# An Antibody Fv Against a Streptomyces STAS Domain

The starting design was an antibody Fv that lay across several strands of a STAS domain-containing protein from Streptomyces, with both chains meeting at an acidic loop of the target. All structures and binding changes described here came from computational prediction, and none was measured in an experiment.

Target sequence: MTTSTSPGQQLPLAISADDERVIVTFHGVLYSSMALALEEQLQDPRLSGSREWLFDMGAVERIDLVCAYALLRVAGAAAAPSVRVTHANRRVERTLHHAGLHAVATFDA

Starting Fv: VH: QVQLVQSGAEVKKPGASVKVSCKASGYTFNHYGMHWVRQAPGQRPEWMGWIQTILGVTKYSQKFQDRVNLTRDTSASTVFMELINLRFEDTAIYYCIRMGEDAPWGQGTLVTVSS VL: EIVLTQSPLSLPVTLGQPASISCRSSQDLLFSGGNTYLNWFQQRPGQSPRRLIYKVSNRASGVPDRFSGSGSGTDFTLRISRVEAEDIGVYYCMQSRQRPYTFGQGTRLEIK

Predicted structure:
């Protein structure tokens, strides 16, 4: 079995500016194998240049716990701005909460 | 110089559909999503939805979510708005908007629904 | 959904005199990062809207300094210190705090 995530631009996410906020739009399933690449992609200067981040989870079916910890590390960095999670389904929200993301991010309904 | 150039005016019958294009230039297309707004004669603008250009993930206002479809062609730096099952009250000018700094609007596309 | 209410809806003014337009929001427009997402747009006859003010009080590029914005929470004001003939049009407040983005009813600025 040789299922691997291709490096770089293959992650199911994209970063968009929207006014003074940066939206990280996630899509599909975030597998454990993506966690390192996820942290690397979220070093994008557009994120560090903004005080307001939105993690849009509306198109996400599932996130593995290792990826949720990666988001916690990114959102919890000393320079991280206000982080908000939007539209997470119940399964996704539970995993993010289990990883502790609620300590550094605000969850919207 | 940022520009959003939209396709030309359309006249449609009730029940038909319309697809409006918006070609972006002068900025990094993939760094922004695109919003769509319409303005009926004499009325305030009304937000219809947004598309993330790389992934094609969309958000729609509840009013339009059953009739609007936003798509994009990243190789052409173009987004499209399709509205189906047109009604007389859909007569409006439709605008694309890139939100950010100057918040440019397209020039608008008049869609007239007439029998 | 956030409702924005403008007053007045029609604003006749004499050239060279000040003008003031109010916008009241049904909800606080402060976002969790400390920005208040209240915008002002100008729509001249036959044209697309143009952003004048963003984040309550910041003038967009190329906007004359006779335009200023103020306010906080749910109450906001656009001021024109000296109205010029080119200022004729409809002015909208708009919130980009949350989707769906919403506009006020508009204030039609007229000379005389």
């Amino acid at each position: 079995m040789t299922t691997s995530t291709s490096p770089g631009q293959q992650l199911p996410l994209a970063i968009s500016a929207d006014d003074e906020r940066v939206i990280v739009t996630f899509h599909g399933v975030l597998y454990s194998s993506m966690a390192l690449a996820l942290e690397e992609q979220l070093q994008d200067p557009r994120l560090s240049g903004s005080r307001e981040w939105l993690f849009d989870m509306g198109a996400v079916e599932r996130i593995d716990l290792v990826c949720a910890y990666a988001l916690l590390r990114v959102a919890g960095a000393a320079a991280a701005p206000s982080v908000r999670v939007t539209h997470a389904n119940r399964r996704v929200e539970r995993t993010l909460h289990h990883a502790g993301l609620h300590a550094v991010a605000t969850f919207d309904a | 110089q940022v520009q959003l150039v939209q396709s030309g005016a359309e006249v449609k019958k009730p029940g038909a559909s319309v697809k409006v294009s918006c070609k972006a230039s002068g900025y990094t297309f993939n760094h922004y999503g695109m919003h769509w707004v319409r303005q009926a004669p004499g009325q305030r603008p009304e937000w219809m939805g947004w598309i993330q250009t790389i992934l094609g993930v969309t958000k729609y206002s509840q009013k339009f979510q059953d009739r609007v479809n936003l798509t994009r062609d990243t190789s052409a730096s173009t987004v499209f708005m399709e509205l189906i099952n047109l009604r007389f009250e859909d007569t409006a000018i439709y605008y694309c908007i890139r939100m950010g700094e100057d918040a440019p609007w397209g020039q608008g596309t008049l869609v007239t629904v007439s029998s | 959904e956030i409702v924005l209410t403008q007053s007045p809806l029609s604003l006749p003014v004499t050239l060279g005199q000040p003008a003031s337009i109010s916008c009241r929001s049904s909800q606080d427009l402060l976002f969790s990062g400390g920005n208040t997402y209240l915008n002002w747009f100008q729509q001249r006859p036959g044209q697309s809207p143009r952003r004048l003010i963003y984040k309550v009080s910041n003038r967009a590029s190329g906007v004359p300094d006779r335009f200023s914005g103020s306010g906080s929470g749910t109450d906001f004001t656009l001021r024109i210190s000296r109205v010029e003939a080119e200022d004729i049009g409809v002015y909208y407040c708009m919130q980009s705090r949350q989707r769906p983005y919403t506009f006020g009813q508009g204030t039609r600025l007229e000379i005389k």

Heavy- and light-chain residues carry the prefixes H: and L:, and target residues carry none. Numbering runs sequentially along each chain and follows no antibody scheme.

The heavy chain's second complementarity-determining region (CDR-H2) covered Leu13, Ala14 and Thr25 and reached Asp56 and His87, while CDR-H1 lay against Ala17. The acidic run of Asp18, Asp19 and Glu20 met polar and basic groups from both chains, including L:Arg51 and L:Lys55. CDR-L1 and CDR-L3 faced Arg21, Glu52 and Arg84. Each mutant was built on the best design up to that point, called the current lead, and compared with it.

## CDR-H2 and the tip of CDR-L1

Leucine in place of H:Gln52, together with asparagine in place of L:Ser32, was expected to hurt binding severely. The glutamine had rested on Thr25, and the serine had hydrogen-bonded to Ser82 and Arg84. The mutant could not be placed reliably on the target, so neither the loss of a polar group nor the added bulk could be singled out. The starting design remained the lead.

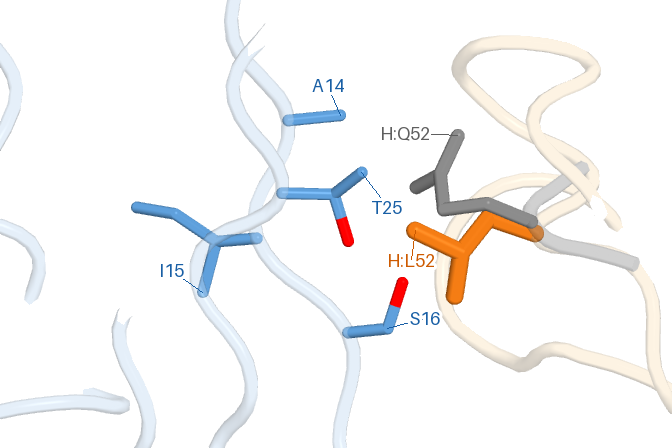
Leucine in place of H:Gln52, overlaid on the starting pose near Ala14 and Thr25, with the old side chain gray, the new one orange and target residues blue. Dashes in these pictures mark polar contacts in a single prediction; the discussion ignores those that don't recur across predictions.

Glycine in place of L:Ser32 was expected to help. It gave up both hydrogen bonds and only grazed Ser82, and L:Arg99 lost its salt bridge with Asp18. However, the backbone of neighbouring L:Phe31 gained a hydrogen bond to Arg84, suggesting that a smaller, more flexible residue let the loop settle more favourably. This mutant became the current lead.

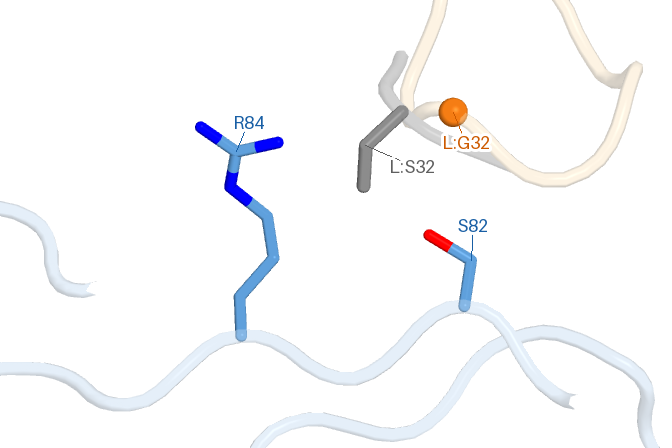
Glycine in place of L:Ser32, with Ser82 and Arg84.

## The acidic loop and the target's arginines

A large loss of predicted affinity followed from histidine in place of H:Met99 with phenylalanine in place of L:Tyr37. The methionine had packed on Asp19 and shared a backbone hydrogen bond with it. The tyrosine had lain against Asp19, Glu20 and Arg21 and hydrogen-bonded to Glu52, which phenylalanine, lacking the hydroxyl, cannot do. No dependable complex emerged, and either mutation could have been responsible.

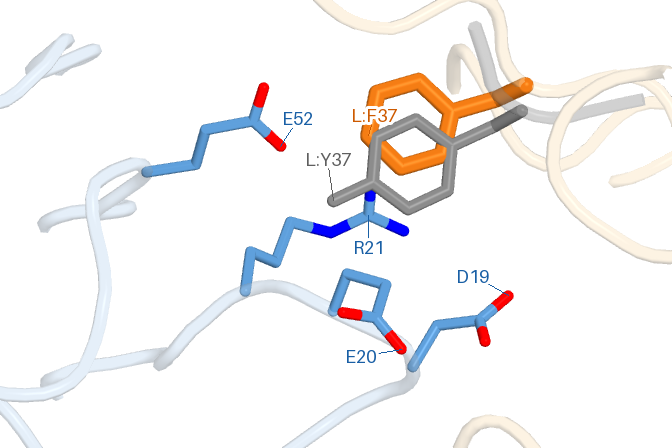
Phenylalanine in place of L:Tyr37, overlaid on the lead's pose with Asp19, Glu20, Arg21 and Glu52.

Glutamate in place of H:Gly33, paired with aspartate in place of L:Arg97, was expected to hurt. Locally the changes looked reasonable: the glutamate packed on Ser16, and the aspartate turned a like-charge approach to Arg84 into a salt bridge. Elsewhere, H:Lys59 lost its hydrogen bond to His87, and the backbones of L:Gly33 and L:Asn35 lost theirs to Glu52. Those losses may have outweighed the new charge pair.

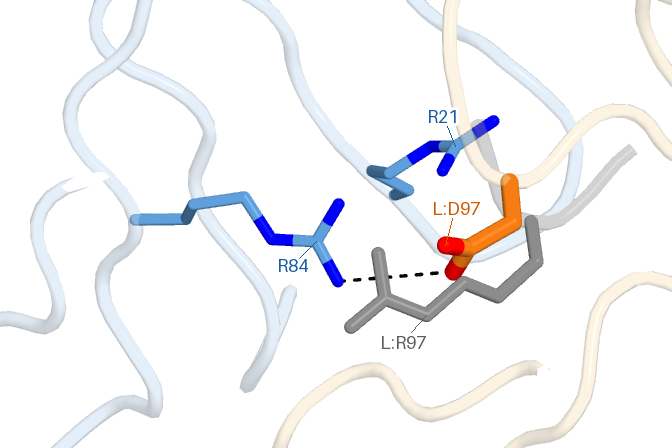
Aspartate in place of L:Arg97, with Arg21 and Arg84.

With arginine in place of L:Phe31 and asparagine in place of L:Tyr101, predicted binding fell sharply. The phenylalanine had packed against Arg21, Glu52, Trp53 and Arg84, and the tyrosine had hydrogen-bonded to both Asp18 and Arg21. The mutant's orientation was uncertain. Plausibly, a new positive charge was unwelcome between two target arginines, or asparagine was too short to reach the tyrosine's partners.

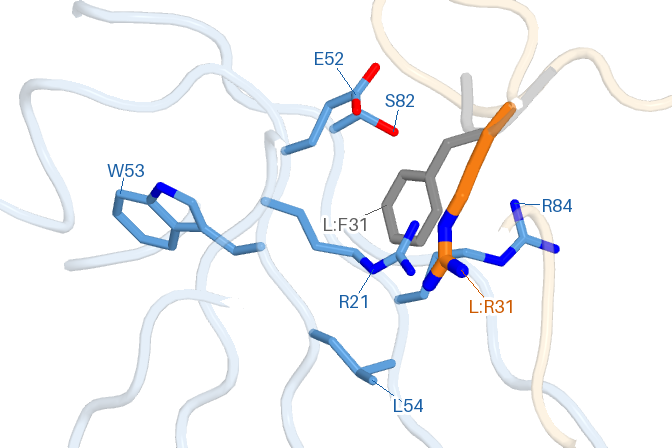
Arginine in place of L:Phe31, overlaid on the lead's pose with Arg21, Glu52, Trp53 and Arg84.

Serine in place of H:Met99 and tyrosine in place of L:Asn39 were together expected to hurt badly. Both positions bordered Asp19, which the methionine had packed against and the asparagine had only brushed. Serine could have removed support there, or tyrosine could have crowded the loop, but the model offered no trustworthy arrangement to distinguish the two.

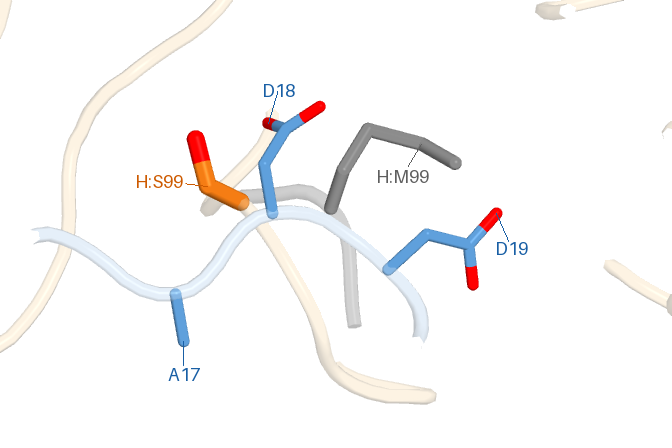
Serine in place of H:Met99, overlaid on the lead's pose with Ala17, Asp18 and Asp19.

## The heavy chain beside Ala17 and Asp19

Glutamine in place of H:Tyr32 was, on its own, expected to hurt greatly. It still packed on Ala17, as the tyrosine had, and the only loss elsewhere was the packing of L:Tyr37 on Glu20. These contacts did not explain so large an effect, although the aromatic ring may have helped to shape CDR-H1.

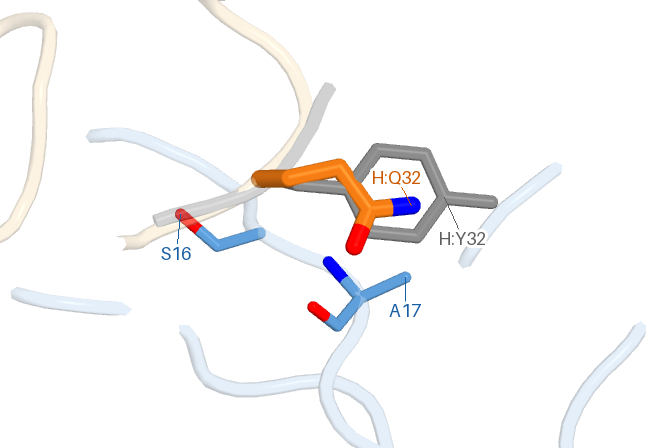
Glutamine in place of H:Tyr32, with Ser16 and Ala17.

Predicted binding also dropped steeply with leucine in place of H:Gly100. The glycine had made only slight contact with Asp19, yet this single mutation left the Fv without a well-defined position on the target. CDR-H3 probably had no room for a bulky hydrophobic group beside the aspartate, or needed a backbone conformation that glycine permits.

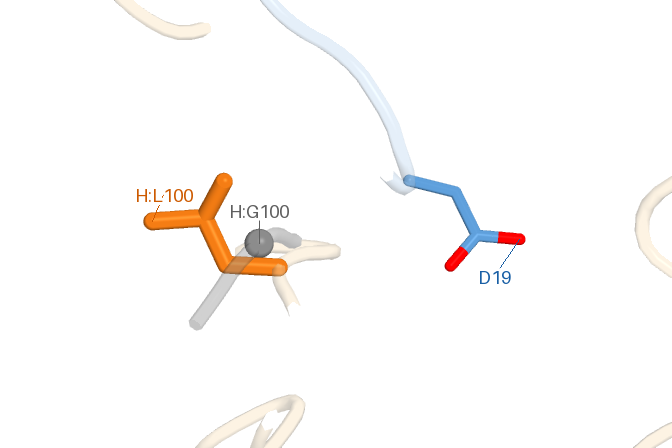
Leucine in place of H:Gly100, with Asp19.

## The light-chain loops and their heavy-chain neighbours

Tyrosines in place of both L:Gly32 and L:Ser96 were expected to do substantial harm. The glycine had sat at the margin near Ser82, whereas the serine had hydrogen-bonded to Asp19 and, through the backbone, to Arg21. The complex was not confidently predicted. Crowding at either of these small residues was a reasonable explanation.

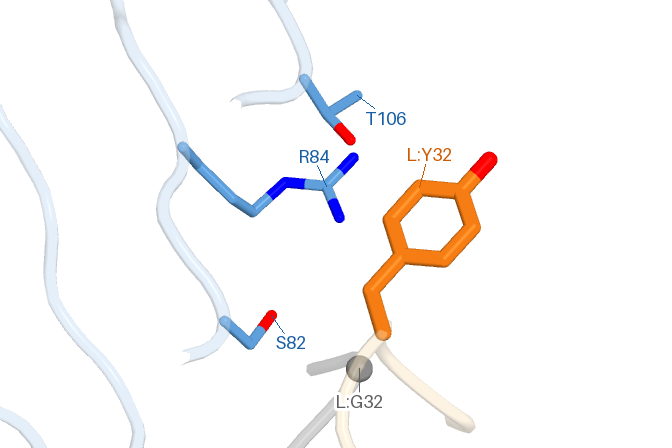
Tyrosine in place of L:Gly32, overlaid on the lead's pose with Ser82, Arg84 and Thr106.

The mutant with methionine in place of H:Tyr32 and aspartate in place of L:Tyr101 had much poorer predicted binding, and its placement was unresolved. It removed both the ring on Ala17 and the side chain that linked Asp18 and Arg21. An aspartate near Asp18 would also risk repulsion, though the effects could not be separated.

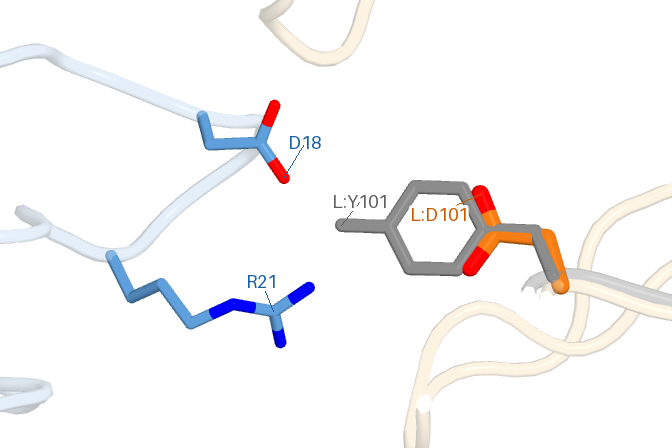
Aspartate in place of L:Tyr101, overlaid on the lead's pose with Asp18 and Arg21.

Phenylalanine in place of both H:Gln52 and L:Tyr37 was expected to hurt heavily. One mutation put a large ring where glutamine had met Thr25, and the other again removed the hydroxyl that bonded to Glu52. No reliable binding mode was found. Both mutants lacking that hydroxyl had now fared poorly, but each carried a second mutation.

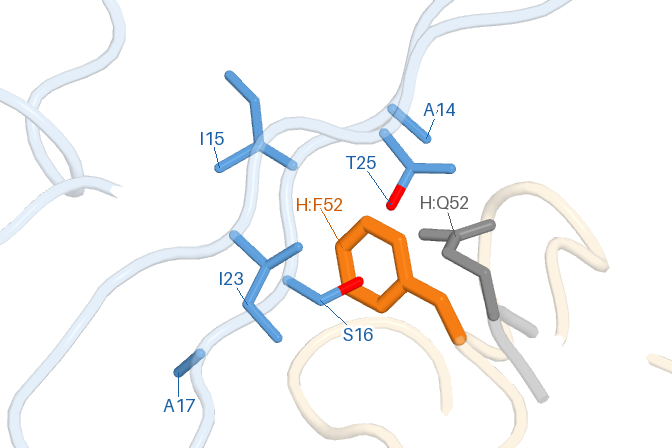
Phenylalanine in place of H:Gln52, overlaid on the lead's pose with Ala14, Ser16, Ile23 and Thr25.

Valine in place of L:Gly34 brought a major decline in expected affinity. Whereas the glycine had scarcely met Glu52, the valine packed on Leu54, Arg84 and Thr86. Meanwhile, backbone hydrogen bonds from L:Phe31 to Arg84 and from L:Gly33 to Glu52 disappeared, as did the bond from H:Lys59 to His87. The branched side chain seemed to gain its packing by displacing CDR-L1.

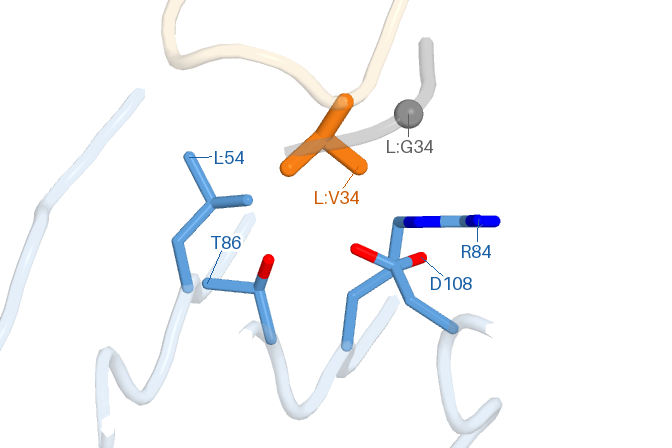
Valine in place of L:Gly34, with the previous binder overlaid on the new pose near Leu54, Arg84 and Thr86.

Serine in place of L:Tyr37, combined with arginine in place of L:Ser96, was expected to hurt severely and gave no credible pose. Serine could hardly fill the tyrosine's space between the acidic loop and Glu52. Arginine might have complemented Asp19, but it also brought bulk and positive charge close to Arg21. The mutant with glycine at L:32 was still the current lead.

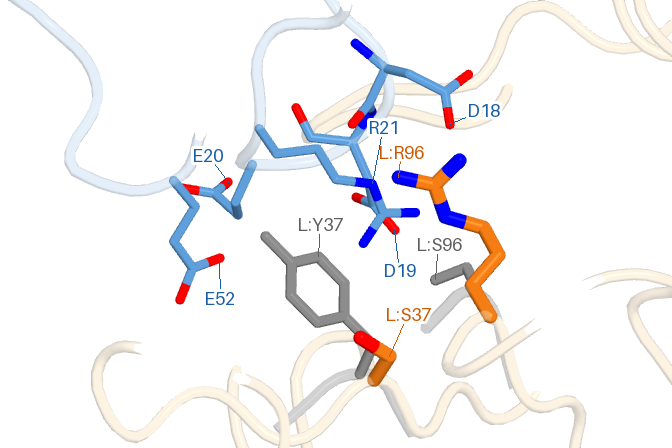
Serine in place of L:Tyr37 and arginine in place of L:Ser96, overlaid on the lead's pose with Asp19, Glu20, Arg21 and Glu52.

## The strand face from Ala14 to Asp56

Glutamate in place of H:Gln52, with glycine in place of L:Leu30, was expected to help. The glutamate kept the packing on Thr25 and added Ala14, while H:Leu55 exchanged Thr25 and His27 for Pro12. Neither residue at L:30 touched the target consistently, so any contribution from it was probably indirect. The new charge had no evident partner, and the contacts did not reveal which mutation mattered. Both were carried forward in the new lead.

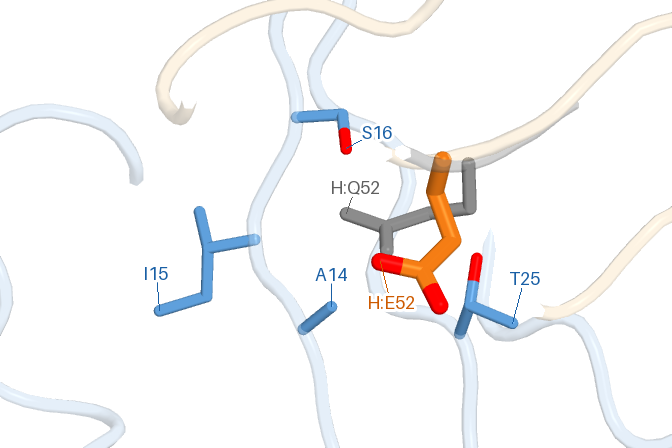
Glutamate in place of H:Gln52, with Ala14, Ser16 and Thr25.

Predicted binding weakened with glutamate in place of H:Gly33 and phenylalanine in place of L:Arg99. The arginine had by now formed a salt bridge with Asp56, whereas the phenylalanine merely skimmed His87. The glutamate hydrogen-bonded to Ser16, H:Glu101 reached Asp18 and Asp19, and H:Val57 packed on Ala59. However, H:His31 and H:Tyr32 lost their contacts with Ala17, and H:His35 lost its bond to Asp18. A displaced CDR-H1 and the missing salt bridge were both plausible causes, and the mutant was set aside.

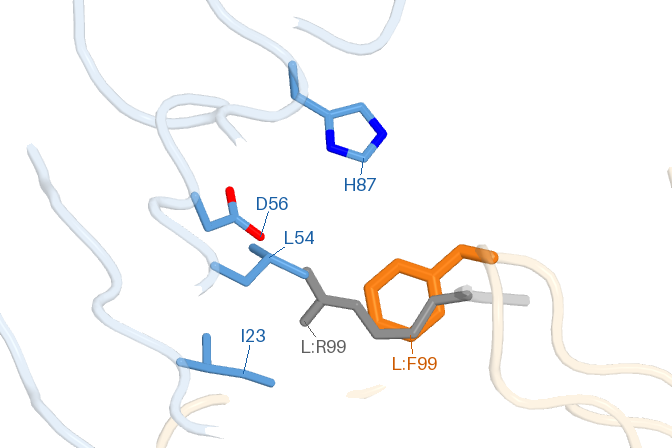
Phenylalanine in place of L:Arg99, with Ile23, Leu54, Asp56 and His87.

Alanine in place of H:Ile54 and histidine in place of H:Lys59 were jointly expected to help. The alanine surrendered most of the isoleucine's contact with Ala14. The lysine had hydrogen-bonded to His87, while the histidine bonded to Asp56 and packed on both residues. H:Leu55 returned from Pro12 to Thr25 and H:Val57 gained Ala59, although L:Phe31 lost contact with Leu54. CDR-H2 appeared to fit the strands better, through either mutation or both, and this pair joined the current lead.

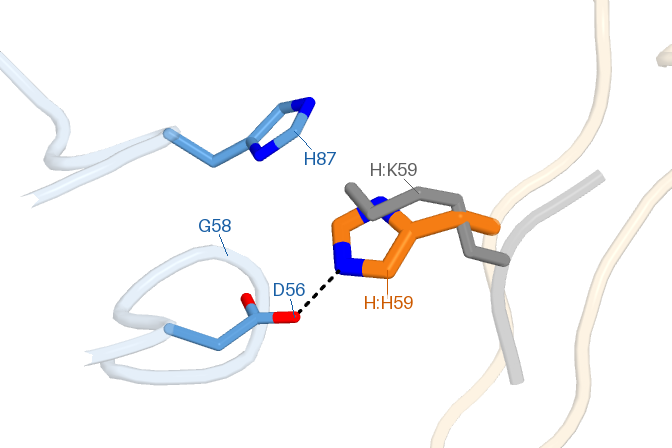
Histidine in place of H:Lys59, with Asp56, Gly58 and His87.

Arginine in place of H:Tyr32, with glutamine restored in place of H:Glu52, was expected to hurt greatly. The arginine packed on Ala17 and hydrogen-bonded to its backbone, while the glutamine kept Thr25 but lost Ala14. H:His35 switched from Asp18 to Asp19, and the backbones of H:Gly33 and H:Glu101 bonded to Asp18 and Glu20. The salt bridges from L:Arg51 to Asp19 and from L:Lys55 to Glu20 were lost, suggesting that the acidic loop was held less well. Neither mutation was kept.

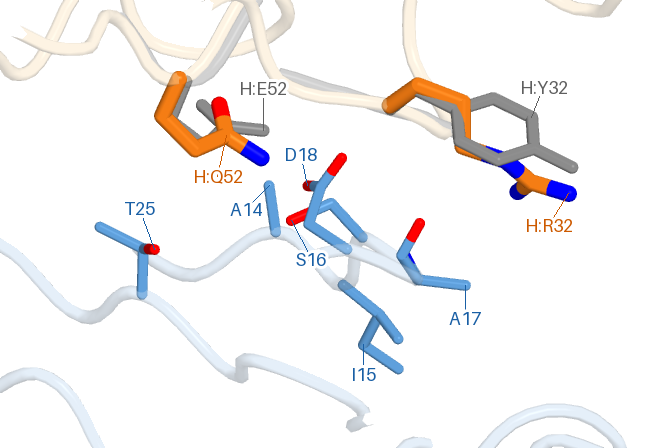
Glutamine in place of H:Glu52 and arginine in place of H:Tyr32, with Ala14, Ala17, Asp18 and Thr25.

## The resulting design

The best design carried glycine in place of L:Leu30 and L:Ser32, glutamate in place of H:Gln52, alanine in place of H:Ile54 and histidine in place of H:Lys59. It was expected to bind far better than the starting Fv, and its interface was predicted with confidence.

Final Fv: VH: QVQLVQSGAEVKKPGASVKVSCKASGYTFNHYGMHWVRQAPGQRPEWMGWIETALGVTHYSQKFQDRVNLTRDTSASTVFMELINLRFEDTAIYYCIRMGEDAPWGQGTLVTVSS VL: EIVLTQSPLSLPVTLGQPASISCRSSQDLGFGGGNTYLNWFQQRPGQSPRRLIYKVSNRASGVPDRFSGSGSGTDFTLRISRVEAEDIGVYYCMQSRQRPYTFGQGTRLEIK

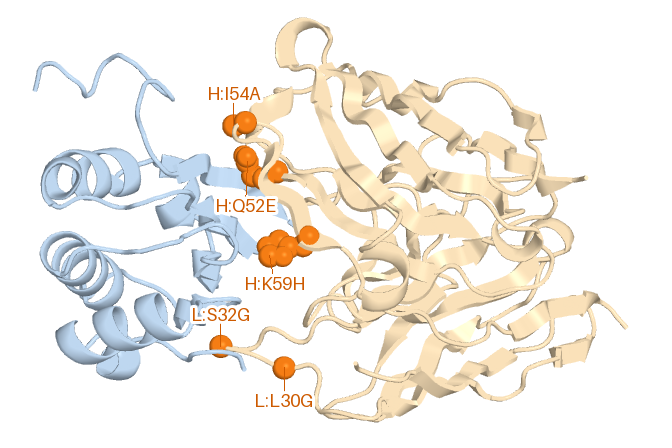
The whole final complex, with the target pale blue, the binder pale orange and the side chains that differ from the start as orange spheres.

## What the target asked of a binder

The predictions favoured a polar, basic cradle for the acidic loop. H:His35 and L:Tyr101 hydrogen-bonded to Asp18, L:Ser96 and the backbone of H:Met99 to Asp19, and L:Arg51 and L:Lys55 formed salt bridges with Asp19 and Glu20. Aromatic residues flanked this core: H:Tyr32 on Ala17, L:Phe31 on Glu52 and Arg84, and L:Tyr37 on Arg21 and Glu52. Every mutant that replaced one of these three fared much worse, although only H:Tyr32 was changed alone.

Across the strands, the models favoured hydrophobic packing by H:Leu55 and H:Val57, with histidine at H:59 and arginine at L:99 facing Asp56. Glutamate at H:52, alanine at H:54 and glycine at L:30 belonged to improved designs, but, like the histidine, were introduced only in pairs.

Single mutations supported glycine at L:32, L:34 and H:100, and paired ones suggested keeping H:33 and L:96 small. The predictions argued chiefly against adding bulk in these places, and against gaining a local contact at the cost of the bonds that held Asp18, Asp19, Glu20 and Glu52.